# Shaping a nanobody against a MoaD/ThiS family protein

The target is a bacterial MoaD/ThiS family protein.

Target sequence: MQIEIKLFTQLKQYLPDPALVGSSRLLEIAEPATVKDVFKKLGIPLEMPKVIMINERQGAMDDELAANDRLTIFPSVGGG

Starting nanobody, numbered sequentially along the chain: EVQLVESGGGLVQAGGSLRLSCVASGITISDRFLAWYRQPPGNERDWVATIIGDDTFYADSVKGRFTVSRDNAKNTLYLQMNSLEPEDTATYYCWDDRTEIWGQGTLVTVSS

Computed backbone of the complex, before any changes:
Amino acid sequence: MQIEIKLFTQLKQYLPDPALVGSSRLLEIAEPATVKDVFKKLGIPLEMPKVIMINERQGAMDDELAANDRLTIFPSVGGG
Amino acid sequence: EVQLVESGGGLVQAGGSLRLSCVASGITISDRFLAWYRQPPGNERDWVATIIGDDTFYADSVKGRFTVSRDNAKNTLYLQMNSLEPEDTATYYCWDDRTEIWGQGTLVTVSS
Repeated sequence: MQIEIKLFTQLKQYLPDPALVGSSRLLEIAEPATVKDVFKKLGIPLEMPKVIMINERQGAMDDELAANDRLTIFPSVGGG
Repeated sequence: EVQLVESGGGLVQAGGSLRLSCVASGITISDRFLAWYRQPPGNERDWVATIIGDDTFYADSVKGRFTVSRDNAKNTLYLQMNSLEPEDTATYYCWDDRTEIWGQGTLVTVSS
């Protein structure tokens, strides 16, 4: 299935083809897939403080993704 | 020196509205990653809203009620809070990702 992924700040280094302009990519991933599976596929550290948005709602690491979902991730302040 | 100064907090009845301001100095807020957090009495700070460039993001608990925005000319970040609930009672902080600086906070109290 195909999803759109959007990463900001230092997380942009984990995008496919990180030299390309922009914070958003289309990603092919085998279904079923969770947000955690996307992290593993891209090599994003699982333990970093972050906000996960699936479309326009907050998500979590174990949430399943559907085709054409927009997954957005950005750093948050943990334990601040 | 970089400073963030929040204002606009106060006492409001449930269902009411407030607009919080965060005036920045020492940085320019345009196109930055800025956020609002809140700390309820006796609890940890919780994420409320984020603005990155032109993109805005909201915690589920405030979505549809709160709006984050910036005025580049005034170097000010805003949080418009509508349909306030007693659970929104907290000290509200603005935060800049790049400098990792917090403001001093502004207290919002929502009475039932």

All structures and binding outcomes here are predicted, not measured.

## 1. Positions 58 and 95

Problem: What happens when the nanobody's CDR2 tyrosine 58 changes to threonine and its CDR3 tryptophan 95 to methionine?

Solution: The variant is inferior by the score, so the starting design remains the current lead. Met95 keeps tryptophan's packing against target Val77, but Thr58 drops a faint contact with target Gln58. The salt bridge from binder Lys63 to target Glu56 also disappears.

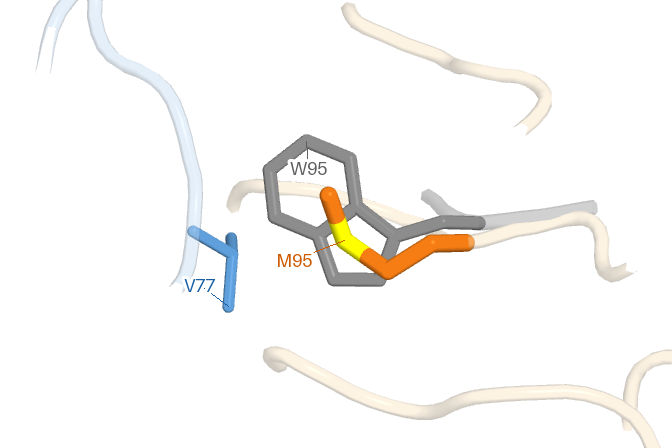
Tryptophan 95 to methionine beside target Val77, with the old side chain gray, the new one orange and the target blue. Each close-up shows one of several predicted models, with close polar atoms joined by dashes; the text follows the consensus of the predictions, so the two can differ.

## 2. Positions 52 and 59

Problem: How do isoleucine 52 to leucine and alanine 59 to asparagine, both in CDR2, fare?

Solution: They are far inferior by the score, and the nanobody cannot be placed reliably. In the current lead, Ile52 rests against target Phe8 and Phe74, while Ala59 grazes target Gln58. Either altered branching or added bulk could spoil the fit.

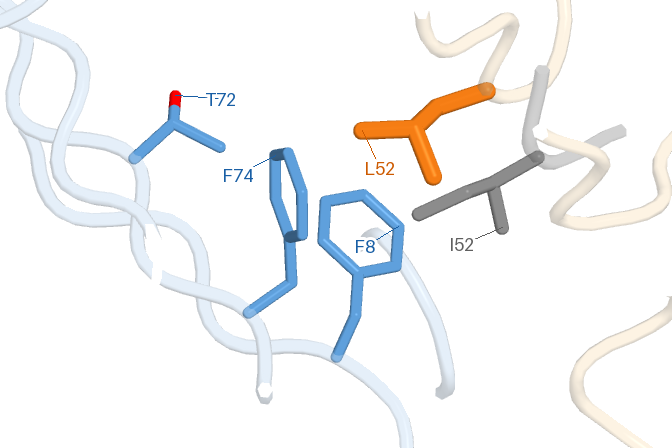
Isoleucine 52 to leucine, with target Phe8, Thr72 and Phe74.

## 3. Position 57

Problem: What does phenylalanine 57 to tyrosine do in CDR2?

Solution: The score is essentially level, and the mutation is not kept. Both rings lie against target Phe8, Thr72 and Phe74, so the added hydroxyl seems tolerated without contributing much.

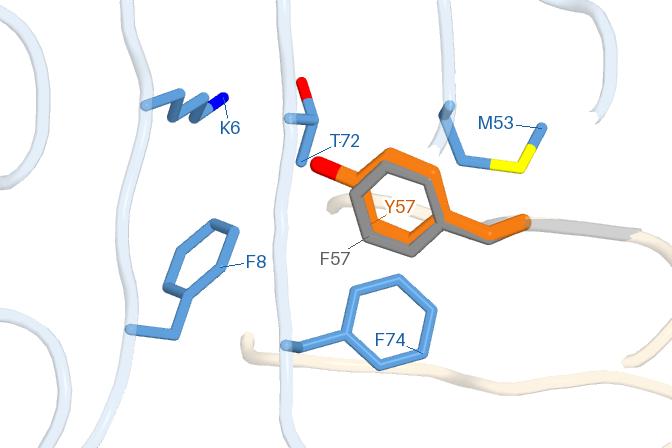
Phenylalanine 57 to tyrosine, with target Phe8, Thr72 and Phe74.

## 4. Positions 57 and 59

Problem: What about phenylalanine 57 to valine with alanine 59 to glycine?

Solution: By the score this pair is far inferior, with no dependable binding pose. Valine removes the ring that meets target Phe8, Thr72 and Phe74, while glycine may loosen the backbone near target Gln58.

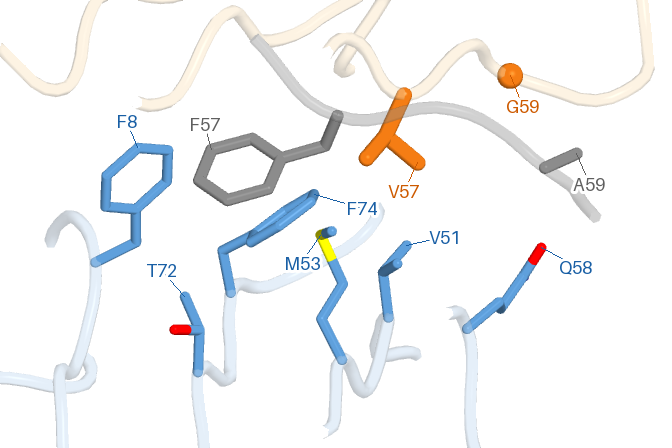
Phenylalanine 57 to valine and alanine 59 to glycine, with target Phe8, Gln58, Thr72 and Phe74.

## 5. Positions 53 and 97

Problem: What follows from glycine 53 to glutamate in CDR2 and aspartate 97 to glutamate in CDR3?

Solution: This variant is superior by the score and becomes the current lead. Glu53 brushes target Lys12, where glycine had no steady partner, and Glu97 adds a light touch on target Gln10 to the one on Thr9. Longer acidic side chains may suit this polar patch, though neither mutation is tested alone.

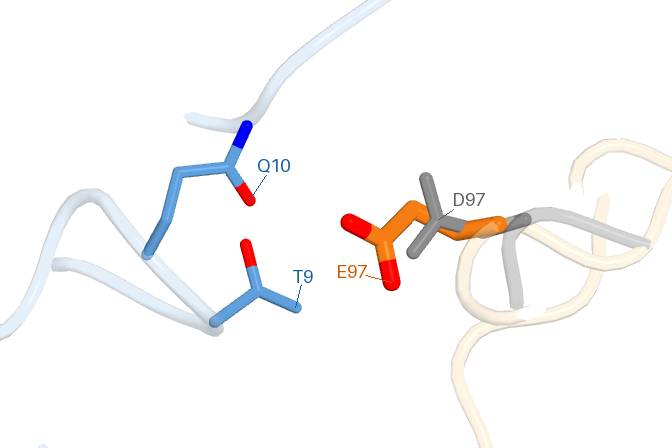
Aspartate 97 to glutamate, with target Thr9 and Gln10.

## 6. Positions 53, 59 and 97

Problem: How does the binder take glutamate 53 to leucine, alanine 59 to glutamine and glutamate 97 to lysine?

Solution: The result is far inferior by the score, and its placement is uncertain. The acids near target Lys12, Thr9 and Gln10 are gone, one replaced by a positive charge. Lost attraction is a plausible cause, as is crowding at binder position 59.

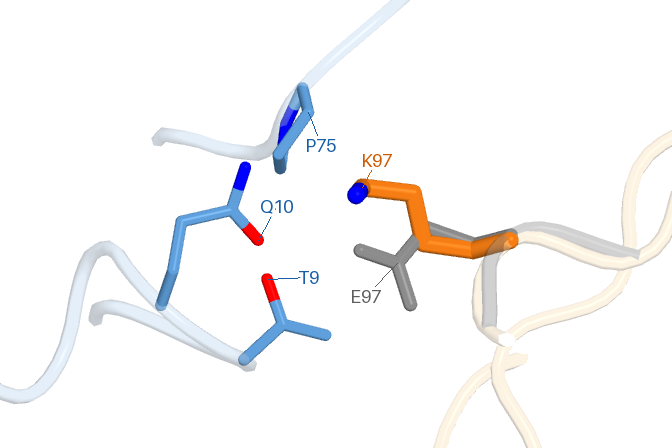
Glutamate 97 to lysine, overlaid on the earlier pose, with target Thr9, Gln10 and Pro75.

## 7. Positions 52 and 55

Problem: What comes of isoleucine 52 to leucine with aspartate 55 to lysine, also in CDR2?

Solution: Far inferior by the score, this variant has no trustworthy pose. Asp55 forms a salt bridge with target Lys6, which a lysine would probably repel. Leu52, also present in variant 2, may share the blame.

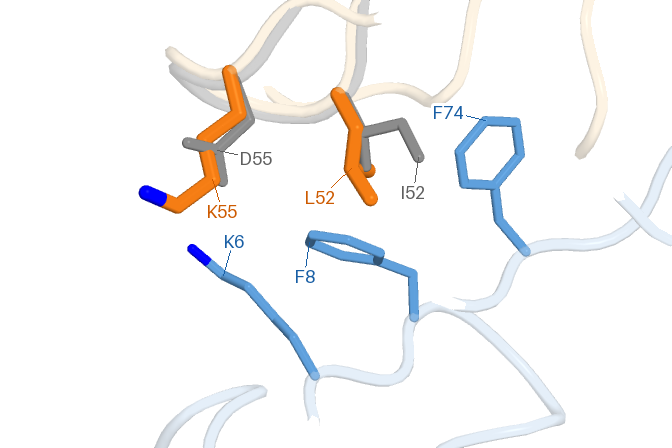
Aspartate 55 to lysine and isoleucine 52 to leucine, overlaid on the earlier pose, with target Lys6, Phe8 and Phe74.

## 8. Position 53

Problem: What is the effect of glutamate 53 to isoleucine alone?

Solution: It is inferior by the score. The light contact with target Lys12 vanishes, and isoleucine finds no stable replacement. This suggests that the glutamate's charge helps even without tight contact.

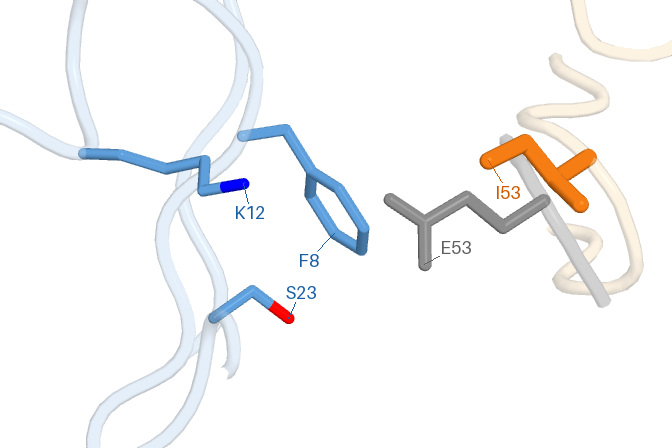
Glutamate 53 to isoleucine, with target Phe8, Lys12 and Ser23.

## 9. Position 52

Problem: How does isoleucine 52 to methionine compare with the current lead?

Solution: Methionine is inferior by the score. It still meets target Phe8 but loses Phe74. A flexible chain may fit beside these rings less well than a compact, branched one.

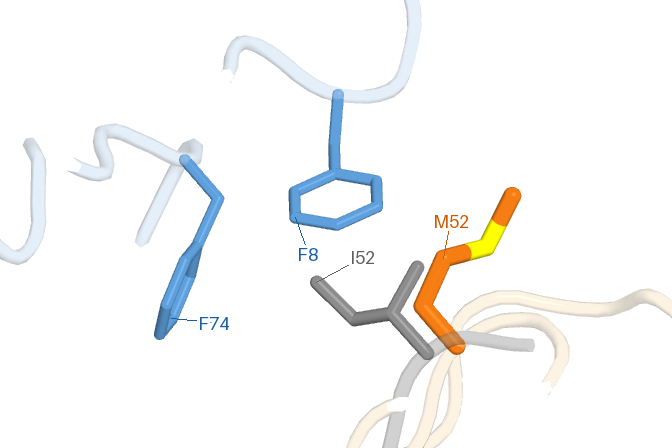
Isoleucine 52 to methionine, with target Phe8 and Phe74.

## 10. Positions 33, 50 and 97

Problem: What results from phenylalanine 33 to tryptophan in CDR1, threonine 50 to serine in CDR2 and glutamate 97 to methionine?

Solution: Together they are far inferior by the score. Trp33 keeps target Thr9 but loses Phe74 and Pro75, perhaps because it is too bulky. Ser50 retains target Phe74, and Met97 now packs against target Thr9 and Phe74, though at the cost of an acid.

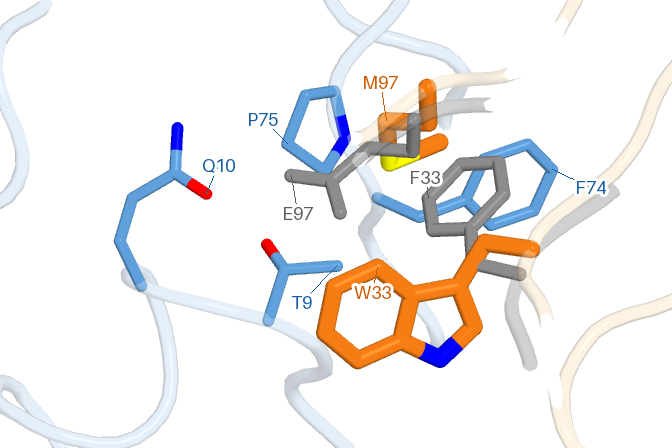
Phenylalanine 33 to tryptophan and glutamate 97 to methionine, with target Thr9, Phe74 and Pro75.

## 11. Positions 55, 57 and 58

Problem: Where do aspartate 55 to threonine, phenylalanine 57 to tyrosine and tyrosine 58 to leucine leave the design?

Solution: They leave it inferior by the score. Thr55 only grazes target Lys6 and Leu58 loses touch with target Gln58, although binder Glu53 gains a salt bridge to target Lys12. Tyr57 keeps its packing and is neutral alone, so the lost Lys6 bridge is a likely cause.

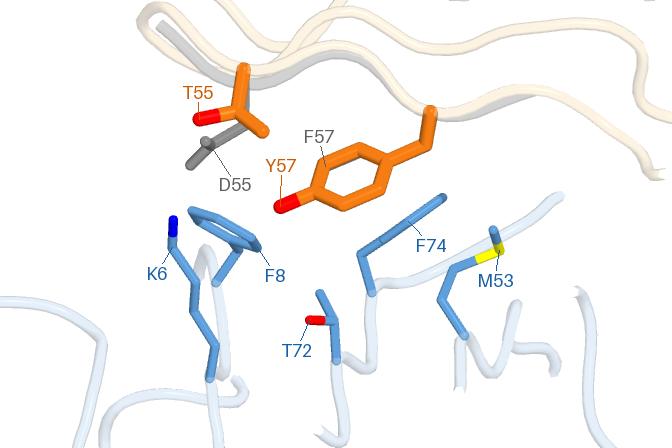
Phenylalanine 57 to tyrosine and aspartate 55 to threonine, with target Lys6, Phe8 and Phe74.

## 12. Positions 53 and 97

Problem: What do glutamate 53 to glutamine and glutamate 97 to serine change?

Solution: The variant is far inferior by the score. Neither new residue holds a steady contact, so the light touches on target Lys12, Thr9 and Gln10 disappear. Polarity alone apparently cannot replace the glutamates' charge and reach.

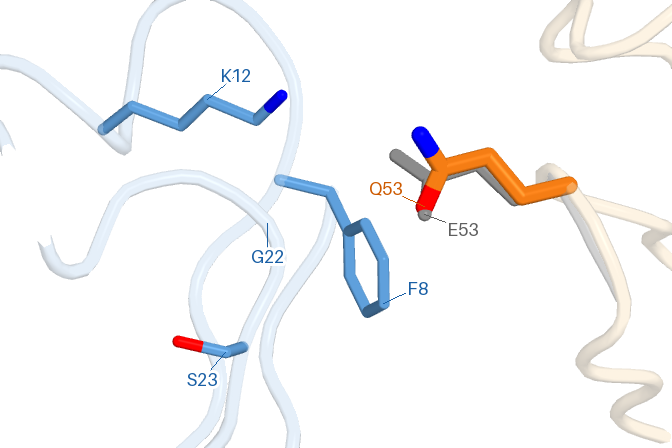
Glutamate 53 to glutamine, with target Phe8, Lys12 and Ser23.

## 13. Positions 52, 55 and 97

Problem: How do isoleucine 52 to tyrosine, aspartate 55 to proline and glutamate 97 to tyrosine perform?

Solution: By the score they are far inferior, and no convincing pose emerges. Proline cannot form the salt bridge to target Lys6, and the tyrosines may crowd target Phe8 and Thr9, but without a pose these remain guesses.

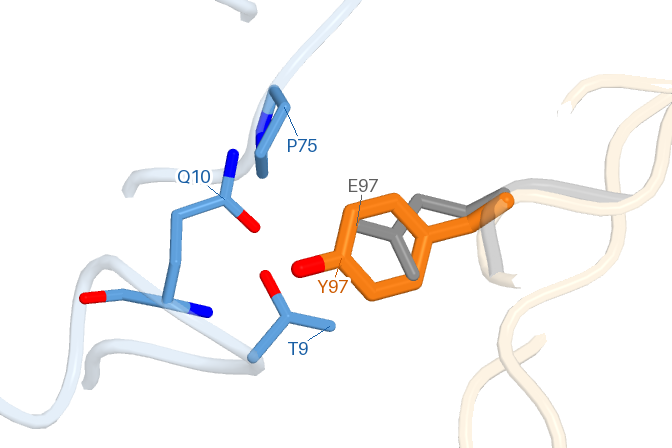
Glutamate 97 to tyrosine, overlaid on the earlier pose, with target Thr9, Gln10 and Pro75.

## 14. Positions 50 and 55

Problem: What happens with threonine 50 to glutamine and aspartate 55 to glutamate?

Solution: This pair is inferior by the score. Gln50 keeps target Phe74, Glu55 keeps the bridge to target Lys6, and binder Glu53 gains one to target Lys12. Binder Ile52 slips off target Phe74, but the contacts do not clearly explain the decline.

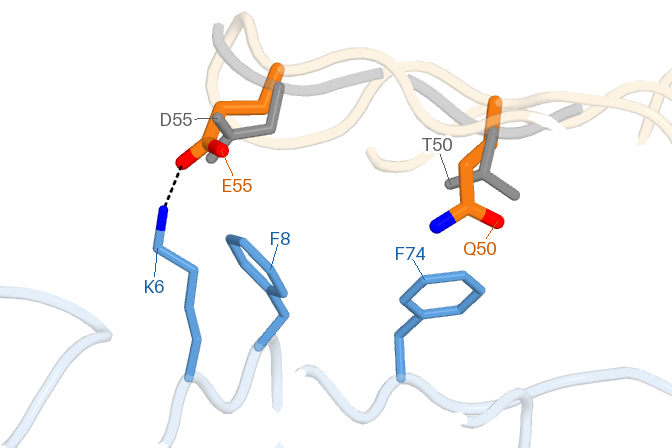
Aspartate 55 to glutamate and threonine 50 to glutamine, with target Lys6, Phe8 and Phe74.

## 15. Positions 52 and 57

Problem: What about isoleucine 52 to proline with phenylalanine 57 to leucine?

Solution: The combination is inferior by the score. Pro52 retains only target Phe8, and Leu57 only target Phe74. Binder Thr50 loses target Phe74, and binder Phe33 trades target Pro75 for Phe8. Thinner packing seems to outweigh a new bridge from binder Glu53 to target Lys12.

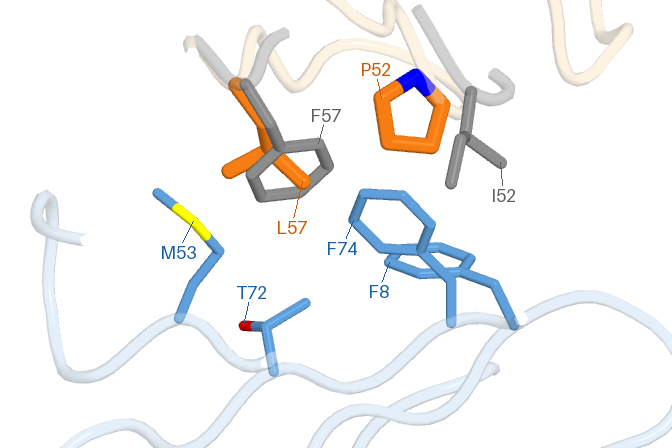
Phenylalanine 57 to leucine and isoleucine 52 to proline, with target Phe8, Thr72 and Phe74.

## 16. Positions 53, 58 and 97

Problem: How do glutamate 53 to proline, tyrosine 58 to leucine and glutamate 97 to aspartate fare?

Solution: They prove far inferior by the score. Pro53 loses target Lys12 and Leu58 loses target Gln58, while Asp97 settles against target Thr9. Binder Phe33 shifts from target Pro75 to Phe8, and binder Ile52 and Phe57 lose target Phe74 and Phe8 respectively, possibly because proline distorts CDR2.

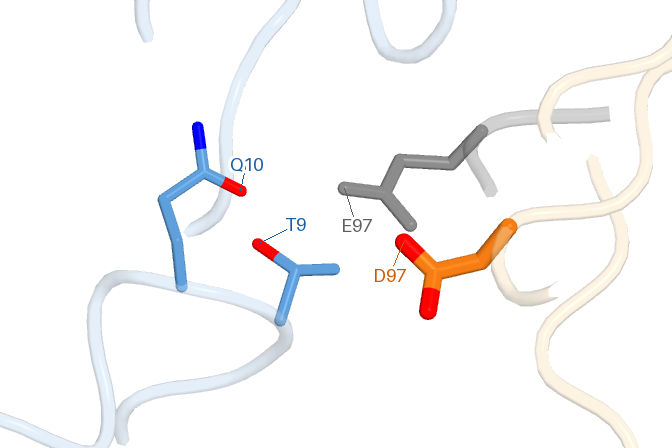
Glutamate 97 to aspartate, with target Thr9 and Gln10.

## 17. Positions 52, 57 and 100

Problem: What comes of isoleucine 52 to valine, phenylalanine 57 to tyrosine and, in CDR3, glutamate 100 to glutamine?

Solution: The trio is superior by the score and enters the current lead. Val52 keeps target Phe8 but not Phe74, Tyr57 preserves the ring's contacts, and binder position 100 still has no steady partner. Binder Glu53 gains a salt bridge to target Lys12 and a hydrogen bond to target Ser23. That bridge also appears in inferior variants, so it cannot be the whole explanation, and no single mutation can take the credit.

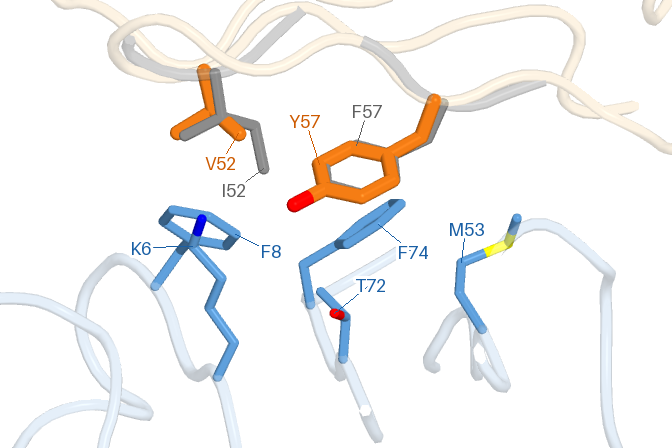
Phenylalanine 57 to tyrosine and isoleucine 52 to valine, with target Phe8, Thr72 and Phe74.

## 18. Position 33

Problem: What does phenylalanine 33 to leucine do alone?

Solution: Leucine is superior by the score and is carried forward. It holds target Thr9 and Phe74 but releases Pro75, which binder Glu97 now packs against, while binder Trp95 gains target Ser76. The smaller hydrophobic side chain may give CDR3 room to settle closer.

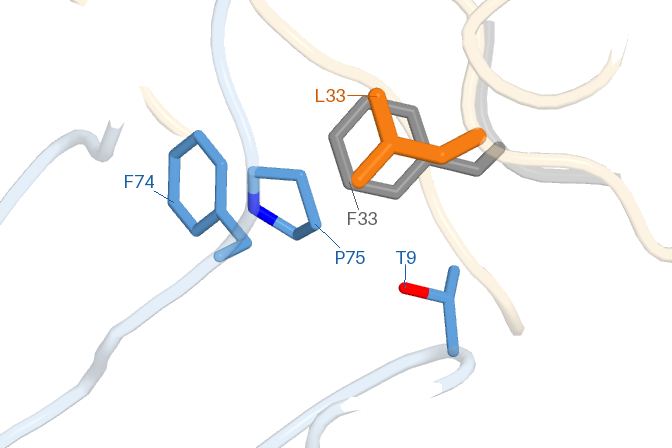
Phenylalanine 33 to leucine, with target Thr9, Phe74 and Pro75.

## 19. Positions 52, 55 and 97

Problem: What follows from valine 52 to isoleucine, aspartate 55 to leucine and glutamate 97 to aspartate?

Solution: This variant is far inferior by the score, so the current lead stands. Ile52 and Leu55 both maintain contact with target Phe8, but leucine cannot form the salt bridge to target Lys6. The shorter Asp97 keeps target Pro75 and loses Thr9. Both losses plausibly contribute.

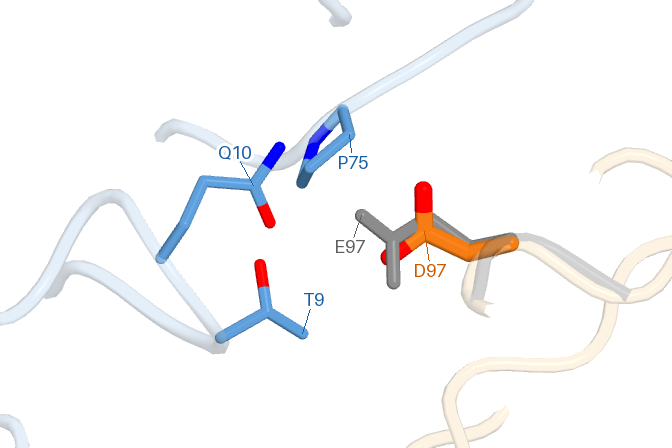
Glutamate 97 to aspartate, with target Thr9, Gln10 and Pro75.

## What this target wants

The best design is variant 18, far superior to the start by the score. It carries Leu33, Val52, Glu53, Tyr57, Glu97 and Gln100, and its interface is predicted with confidence.

Final sequence: EVQLVESGGGLVQAGGSLRLSCVASGITISDRLLAWYRQPPGNERDWVATIVEDDTYYADSVKGRFTVSRDNAKNTLYLQMNSLEPEDTATYYCWDERTQIWGQGTLVTVSS

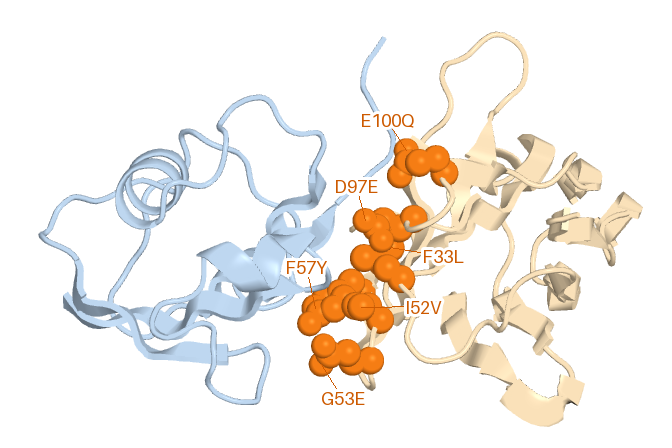
The final complex, with the target pale blue, the binder pale orange and side chains that differ from the start as orange spheres.

The predictions favor close packing over target Phe8 and Phe74. On the binder, that means an aromatic ring at 57, a compact beta-branched residue at 52, threonine at 50 and leucine rather than a ring at 33. Around this patch they favor acids: Asp55 for target Lys6, Glu53 for target Lys12 and Ser23, and Glu97 reaching target Thr9 and Pro75.

The framework, never mutated here, supplies much of the remaining modelled interface. Binder Trp47 covers target Val51, Met53, Gln58 and Phe74, while binder Tyr37 and Trp102 join CDR3's Trp95 around target Val77. Binder Asp60 and Lys63 make polar contacts with target Gln58 and Glu56.

The predictions argue against removing the acids at binder positions 53, 55 and 97, giving up the ring at 57, or placing leucine, methionine or tyrosine at 52. Prolines in CDR2 and replacements of Tyr58 or Ala59 also look unfavorable, although each appears only alongside other mutations.